How does a helical binder hold on to a surface where greasy side chains lie among charged ones, and firm strands give way to loops? It has to cover the hydrophobic groups while offering partners to the polar groups it takes out of water. That is the problem posed by UPF0250 protein M301_2609, from Pseudomonadota.

The target sequence is: MADIEPHTAPPLIDFPTDFPIKVMGNTESQFPETVILLIQTIVPTFNPENIESRISSSGKYTSLTCTVRVESQVQLDDIYRLISAHPLVKFAL

Our starting design, a 90-residue minibinder, is: MTLKELLKIFKKHKRDSERLAKKAKAGGGTPADKKELKRLKAFTMRLIAIYVALAKKASTAEEIRLVKEIDDILMDIMDILVSIGDEHFN

Predicted structure:
């Protein structure tokens, strides 16, 4: 297979979609407020009522599931890049 | 792909993540462990895309239960992968 044109990665996601972005930070940190603001920078209509939280089994970390209406892979990637760069965010999926 | 098949994949992925956690703990976190951590995180992202597509179609009580079980395993995977990074590569 010497050359593949146009071998673009097939999309697994049909956009637009409500995507469950999962973000993890230390339980006692203020990362939830920051995550809301970061998402709203990319998706101004994001409603914080669409956030679900859970404490990890160790109690050390809290995860947020932020269900965000995303319009494209580029937008989703931009959200992840912004969230993942923040010092309070331990992990974003 | 079905929710039952996806559940099997998530269970294997959790075992793979647990295996890396044990390896990193025993060896103190090698560059190879860091590379594997990145691969596992990337694979989790791909699995989430499939999970979203299948969860949208879930309607029966069994399907809804499978979705909740997969979501719980996903959260376990996140906990494991964050712990590896925090303990060894932070």

The binder meets the target with its second and third helices. Each candidate makes one edit to the parent sequence, meaning the best design so far, and the edit is kept only if it improves on that parent. However believable they look, all structures and binding effects here are computed, not measured.

Does D86I bring about stronger binding than that of the parent sequence? No, predicted binding weakens. On helix 3, the binder's D86 makes a hydrogen bond to target Y61 and a salt bridge to target K90. Isoleucine can make neither, which may be why this candidate has no reliable placement on the target.

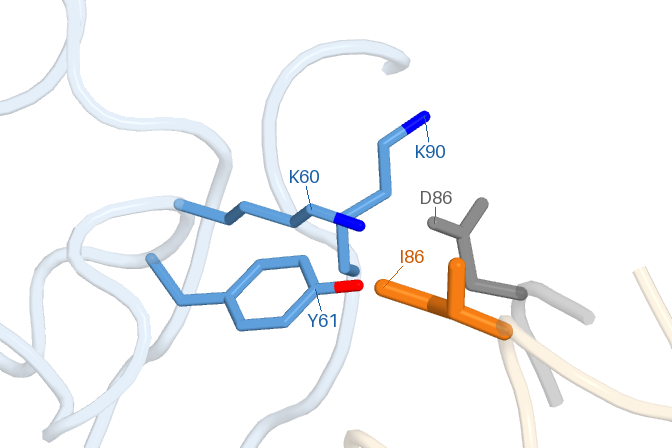
D86I is shown beside target K60, Y61 and K90, with the old side chain gray, the new one orange and target residues blue. These views use one predicted model apiece and draw its polar contacts as dashes; the text follows the consensus of the predictions, so the two can differ.

Could L81V weaken the interaction with the target? Yes, it is predicted to, and the binding geometry becomes uncertain. L81, on helix 3, has no lasting target contact in the parent, so contacts do not explain this. Perhaps valine's poorer fit to a helix matters.

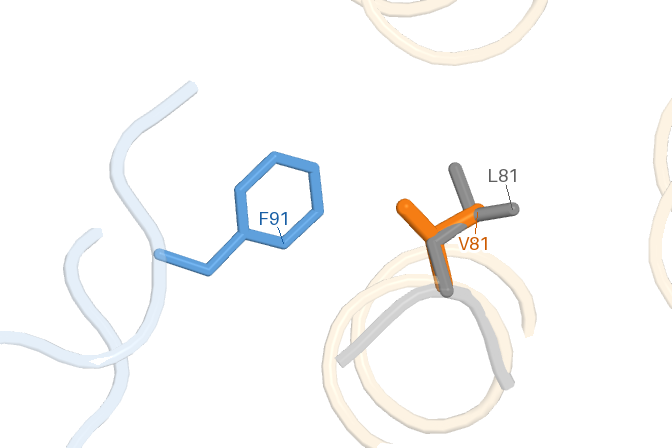
L81V is overlaid on the parent's pose, near target F91.

What does M45R do to the strength of the complex? Nothing notable, by prediction. Methionine on helix 2 rests against target L93, whereas arginine touches target Y80 and hydrogen-bonds to the backbone of A92. Meanwhile binder D86 loses its bonds to target Y61 and K90, so gains and losses may cancel. We keep methionine.

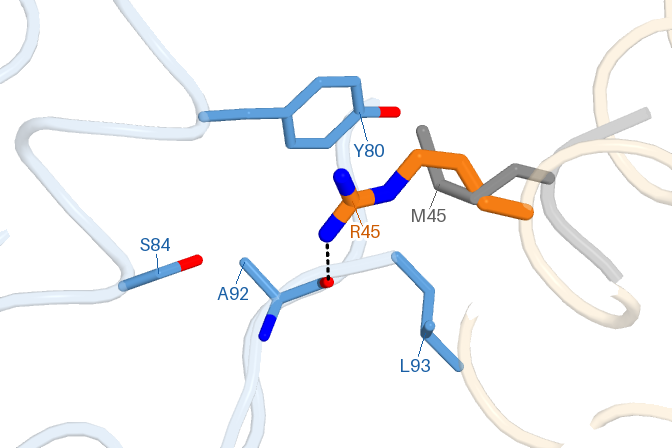
M45R appears with target Y80, S84, A92 and L93.

Is V82E harmful or helpful to the complex? Harmful, the prediction says. V82, on helix 3, nestles among target M24, Y61, K90 and F91. The candidate has no dependable bound structure, but burying a carboxylate against so much hydrocarbon would plausibly be costly, even near a lysine.

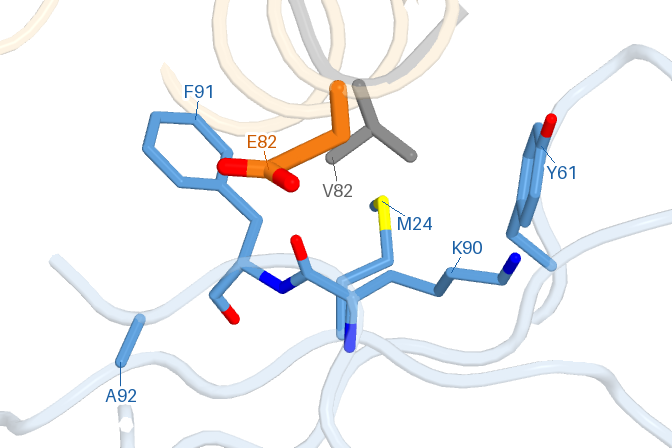
V82E is overlaid on the parent's pose among target M24, Y61, K90 and F91.

Would you say D71G weakens or strengthens the binder's grip? It weakens the predicted grip greatly, leaving no trustworthy arrangement. D71, on helix 3, forms salt bridges with target K22 and R54. Glycine removes the charge and also tends to loosen a helix, and either effect could contribute.

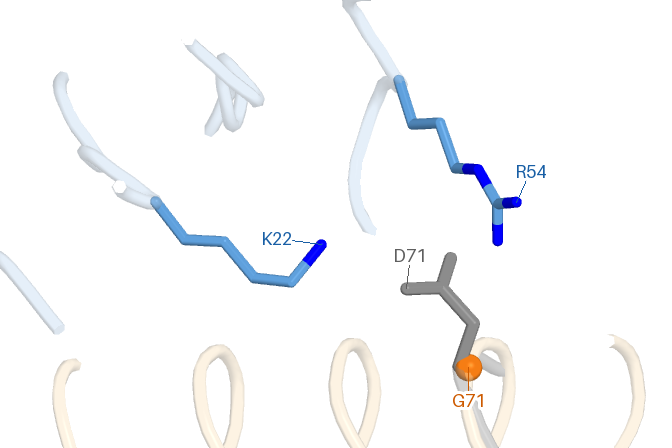
D71G is drawn on the parent's pose, facing target K22 and R54.

Could V52L cost the binder some of its grip? Yes, the modelled grip loosens sharply. V52, on helix 2, lies against target F19 and P20. Leucine is also hydrophobic but reaches farther, so it may crowd this spot, although the candidate's placement is too uncertain to show that.

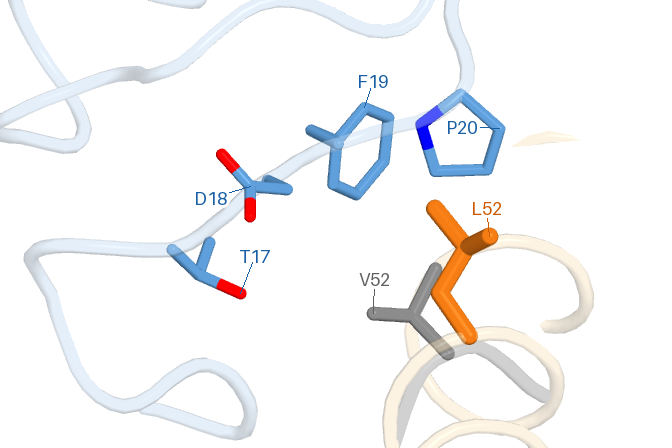
V52L is overlaid on the parent's pose beside target T17, D18, F19 and P20.

Does M78L give stronger binding than the parent sequence has? No, binding is predicted to weaken, with no clear docking position. From the middle of helix 3, M78 reaches target K22, M24, F91 and L93. Branched leucine probably cannot follow that surface as flexible methionine does.

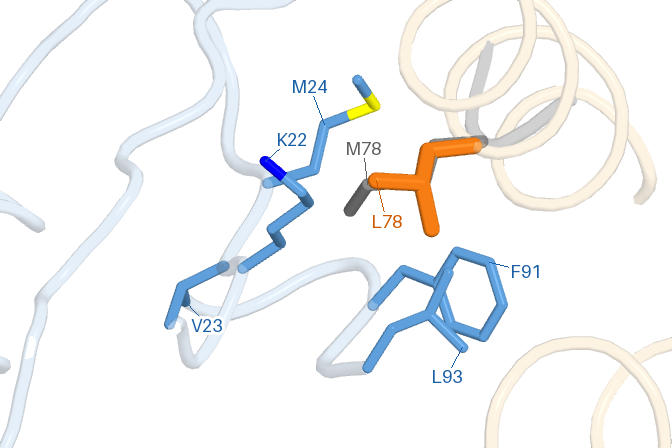
M78L is drawn on the parent's pose amid target K22, M24, F91 and L93.

Could D72Q weaken the interaction? Yes, we expect it to. D72, on helix 3, forms a salt bridge with target R54, and glutamine is polar but uncharged. Its new contacts cannot be read reliably, but the outcome suggests that the charge matters.

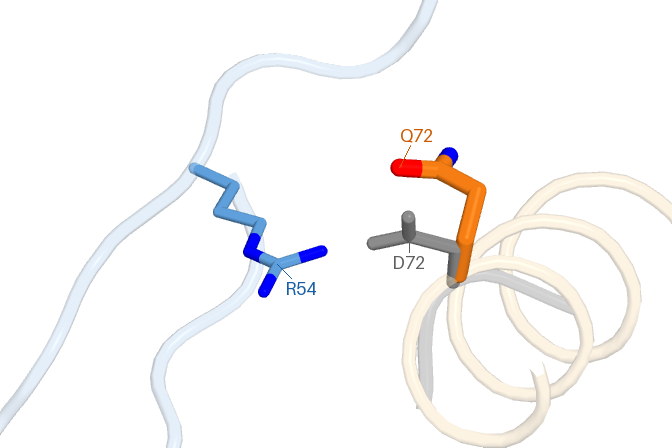
D72Q is overlaid on the parent's pose, opposite target R54.

What does M78F do to the strength of the complex? It weakens the computed complex and leaves its geometry in doubt. Phenylalanine keeps the position hydrophobic, yet a rigid ring may fit poorly where methionine threads between target M24, F91 and L93.

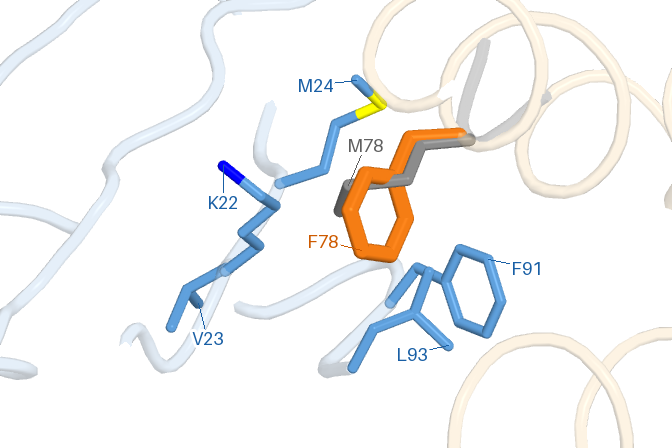
M78F is drawn on the parent's pose with target K22, M24, F91 and L93.

Is M45W harmful or helpful? It is predicted to be harmful. The binder's methionine contacts target L93, and tryptophan brings a broad, stiff ring system to that spot. Shape may be the trouble, though without a credible bound structure we cannot tell.

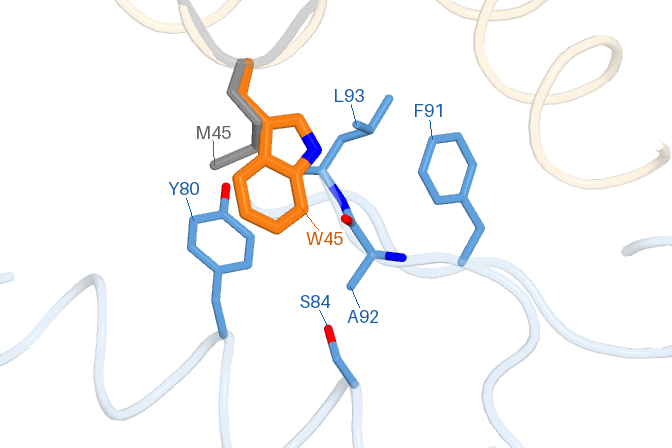
M45W is overlaid on the parent's pose near target Y80, F91, A92 and L93.

Can you tell me whether D86N weakens or strengthens the grip? It weakens the predicted grip, and no firm placement emerges. Asparagine is about the size of aspartate and could still hydrogen-bond to target Y61, but cannot form the salt bridge to K90. Together with D86I, this points to a need for negative charge.

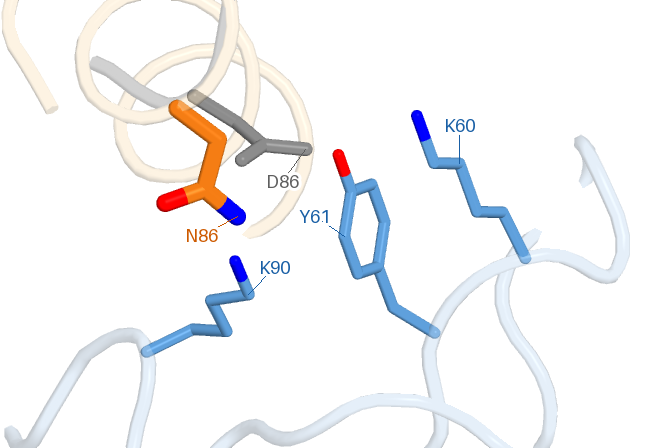
D86N is drawn on the parent's pose beside target K60, Y61 and K90.

Could M78Y cost the binder some of its hold? Yes, the predicted hold loosens greatly, and the docking is unresolved. Tyrosine brings both a ring and a hydroxyl to methionine's largely greasy seat by target M24, F91 and L93. The cost of burying that hydroxyl may explain a larger drop than phenylalanine causes.

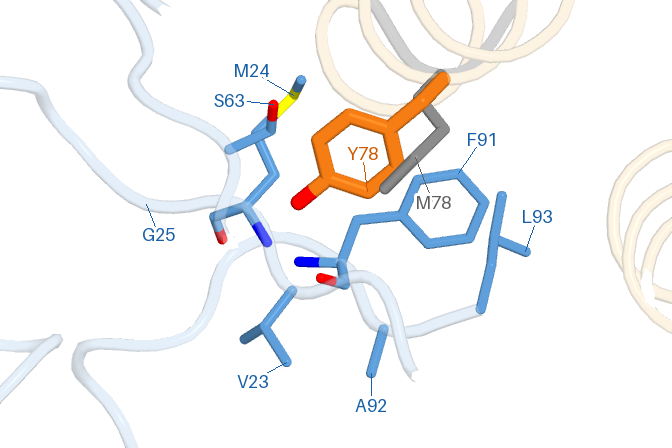
M78Y is overlaid on the parent's pose among target M24, S63, F91 and L93.

Does V82L bring about stronger binding? No, computed binding weakens, and the binder has no settled position. Valine fits among target M24, Y61, K90 and F91. Since leucine and glutamate both fall short, this spot seems to favor a compact side chain as well as a nonpolar one.

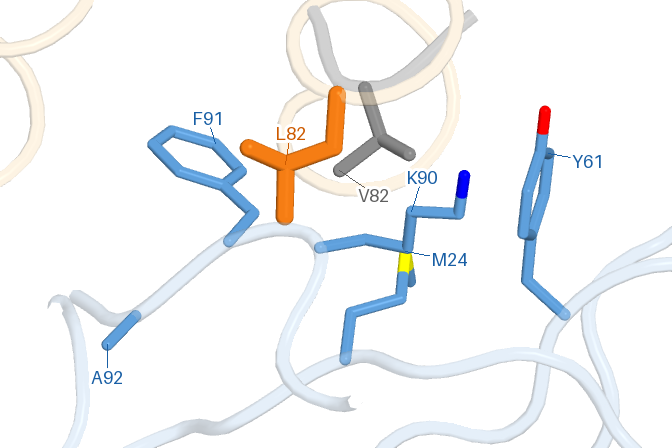
V82L is drawn on the parent's pose with target M24, Y61, K90 and F91.

Could D79E weaken the interaction with the target? Unlikely; it is predicted to strengthen it greatly. On helix 3, aspartate touches target S56 and hydrogen-bonds to S57. Glutamate hydrogen-bonds to S56, S57 and S58, including the backbone of the latter two, and leans on target S56 and Y61. Its extra methylene apparently carries the same charge far enough to engage the serine loop fully.

Elsewhere, binder T44 gains contact with target F91, and binder M75 with target M24 and S56, while binder M78 loses target K22. With D79E, this candidate becomes the parent sequence.

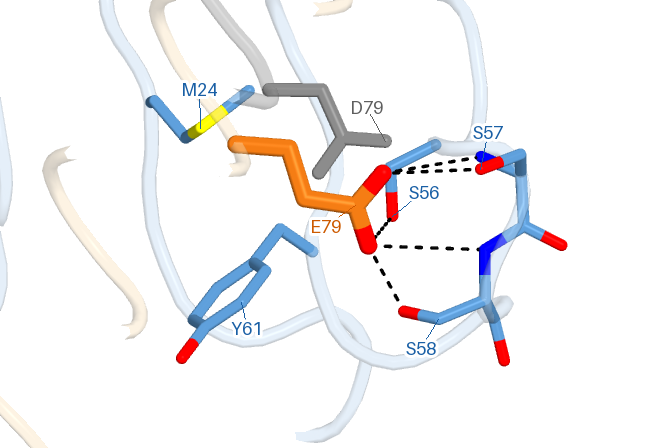
D79E appears with target M24, S56, S57, S58 and Y61.

What does V52M do to the strength of this complex? It weakens it severely in the prediction. Valine touches target F19 and P20, but methionine keeps only F19. Binder T44 also parts from target L93, binder A53 from target P11, and binder K56 loses its hydrogen bond to target T17. As with leucine, a longer side chain may be pushing helix 2 away.

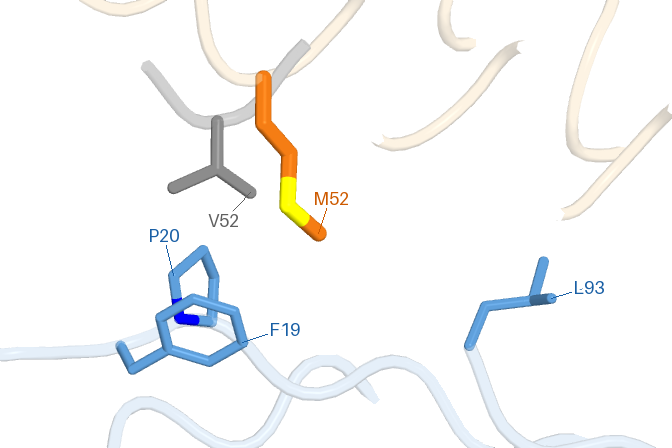
V52M is shown with target F19, P20 and L93.

Is M45W harmful or helpful now that the binder carries E79? Very harmful, by prediction. Tryptophan keeps the contact with target L93 and adds Y80, and binder M78 regains target K22. However, binder T44, A53 and M75 lose touch with target F91, P11 and M24, respectively. The ring seems to buy its local contact at the expense of the wider fit.

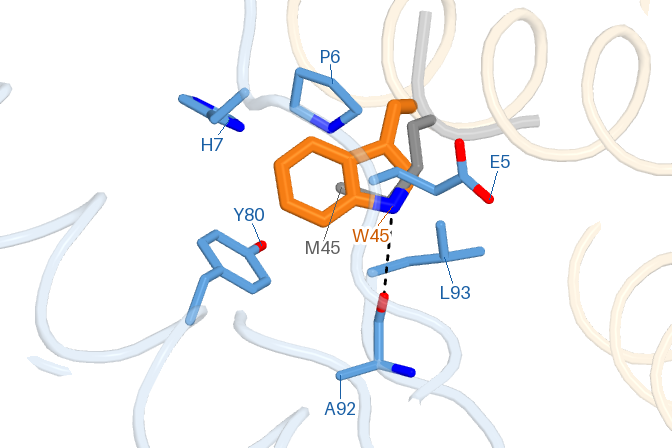
M45W appears with target E5, P6, H7, Y80, A92 and L93.

Would you say I48Y weakens or strengthens the grip? It strengthens the predicted grip. Isoleucine on helix 2 contacts target K22 and L93. Tyrosine keeps both, extends to F19 and P20, and hydrogen-bonds to the backbone of P20, so both its ring and its hydroxyl appear to find a use.

Binder F43 also meets target P6, binder R46 hydrogen-bonds to the backbone of target T8, and binder M78 recovers target K22. I48Y joins D79E in the parent sequence.

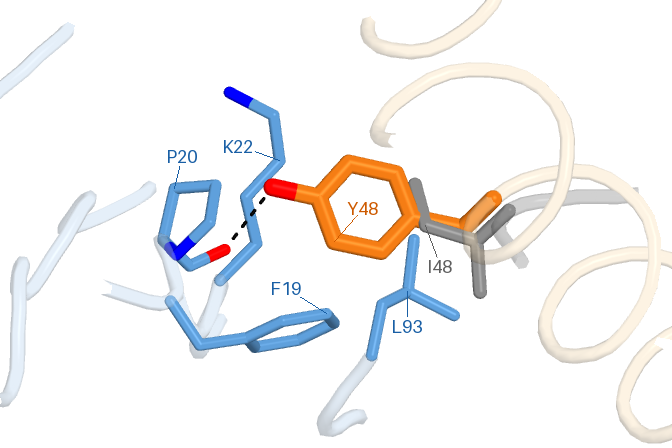
I48Y is shown among target F19, P20, K22 and L93.

Could K56G cost the binder some of its grip? No, the modelled grip stays about as before. Lysine on helix 2 hydrogen-bonds to target T17, while glycine makes no persistent contact. A bond at the rim competes with water and may be worth little. The parent keeps K56.

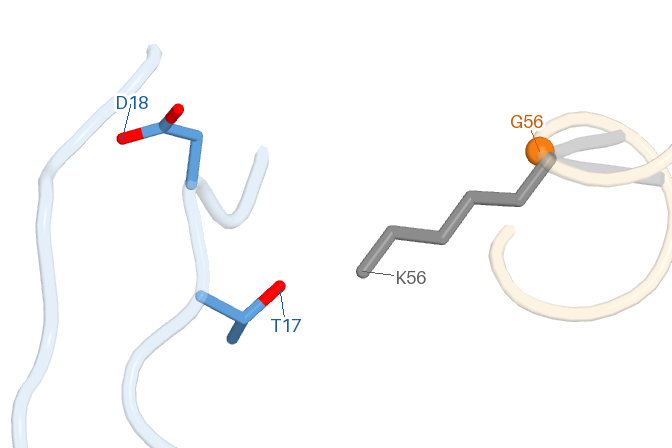
K56G appears beside target T17 and D18.

Does R39K bring about stronger binding than that of the parent sequence? No, predicted binding roughly matches it. Neither side chain holds the target from this helix 2 position. Binder F43 and R46 lose their respective links to target P6 and the T8 backbone, which suggests those links add little. R39 stays.

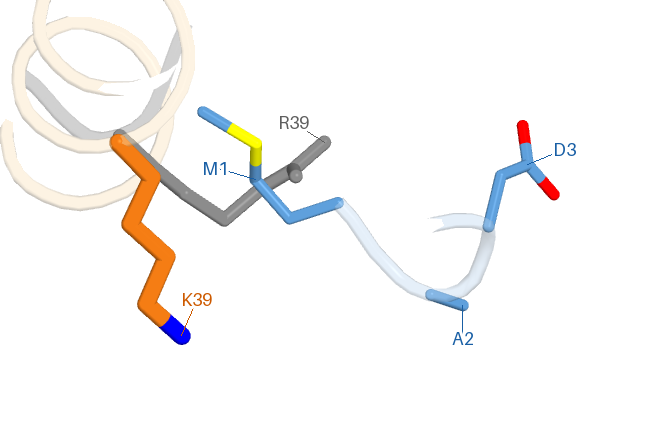
R39K is shown with target M1, A2 and D3.

The best design of the series is therefore I48Y/D79E, with a confidently modelled interface and predicted binding far stronger than that of the start.

Its sequence is: MTLKELLKIFKKHKRDSERLAKKAKAGGGTPADKKELKRLKAFTMRLYAIYVALAKKASTAEEIRLVKEIDDILMDIMEILVSIGDEHFN

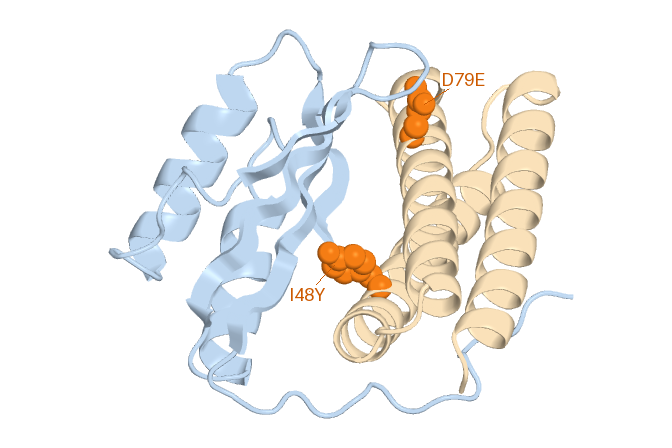
The whole final complex has the target in pale blue and the binder in pale orange, with the I48Y/D79E side chains as orange spheres.

What, then, does this target want from a binder? The predictions favor a closely fitted hydrophobic center over target M24, F91 and L93, supplied by binder T44, M45, L74, M75, M78, L81 and V82. Flexible methionine is preferred at 78 and compact valine at 82. Toward target F19 and P20, they favor another valine at binder position 52 and a tyrosine at 48, whose hydroxyl can reach the target backbone.

Around that center, they favor acids along helix 3: D71 for target K22 and R54, D72 for target R54, D86 for target Y61 and K90, and a glutamate at 79, long enough to engage the target's serine loop. Binder positions 39 and 56 tolerate the edits tried, and 45 accepts arginine.

The predictions argue against removing the charge at binder positions 71, 72 or 86, lengthening the side chain at 52 or 82, shortening 81 to valine, placing tryptophan at 45, or putting leucine or an aromatic ring at 78. They favor extra reach where it brings a polar group to a partner and leaves the neighboring fit largely intact.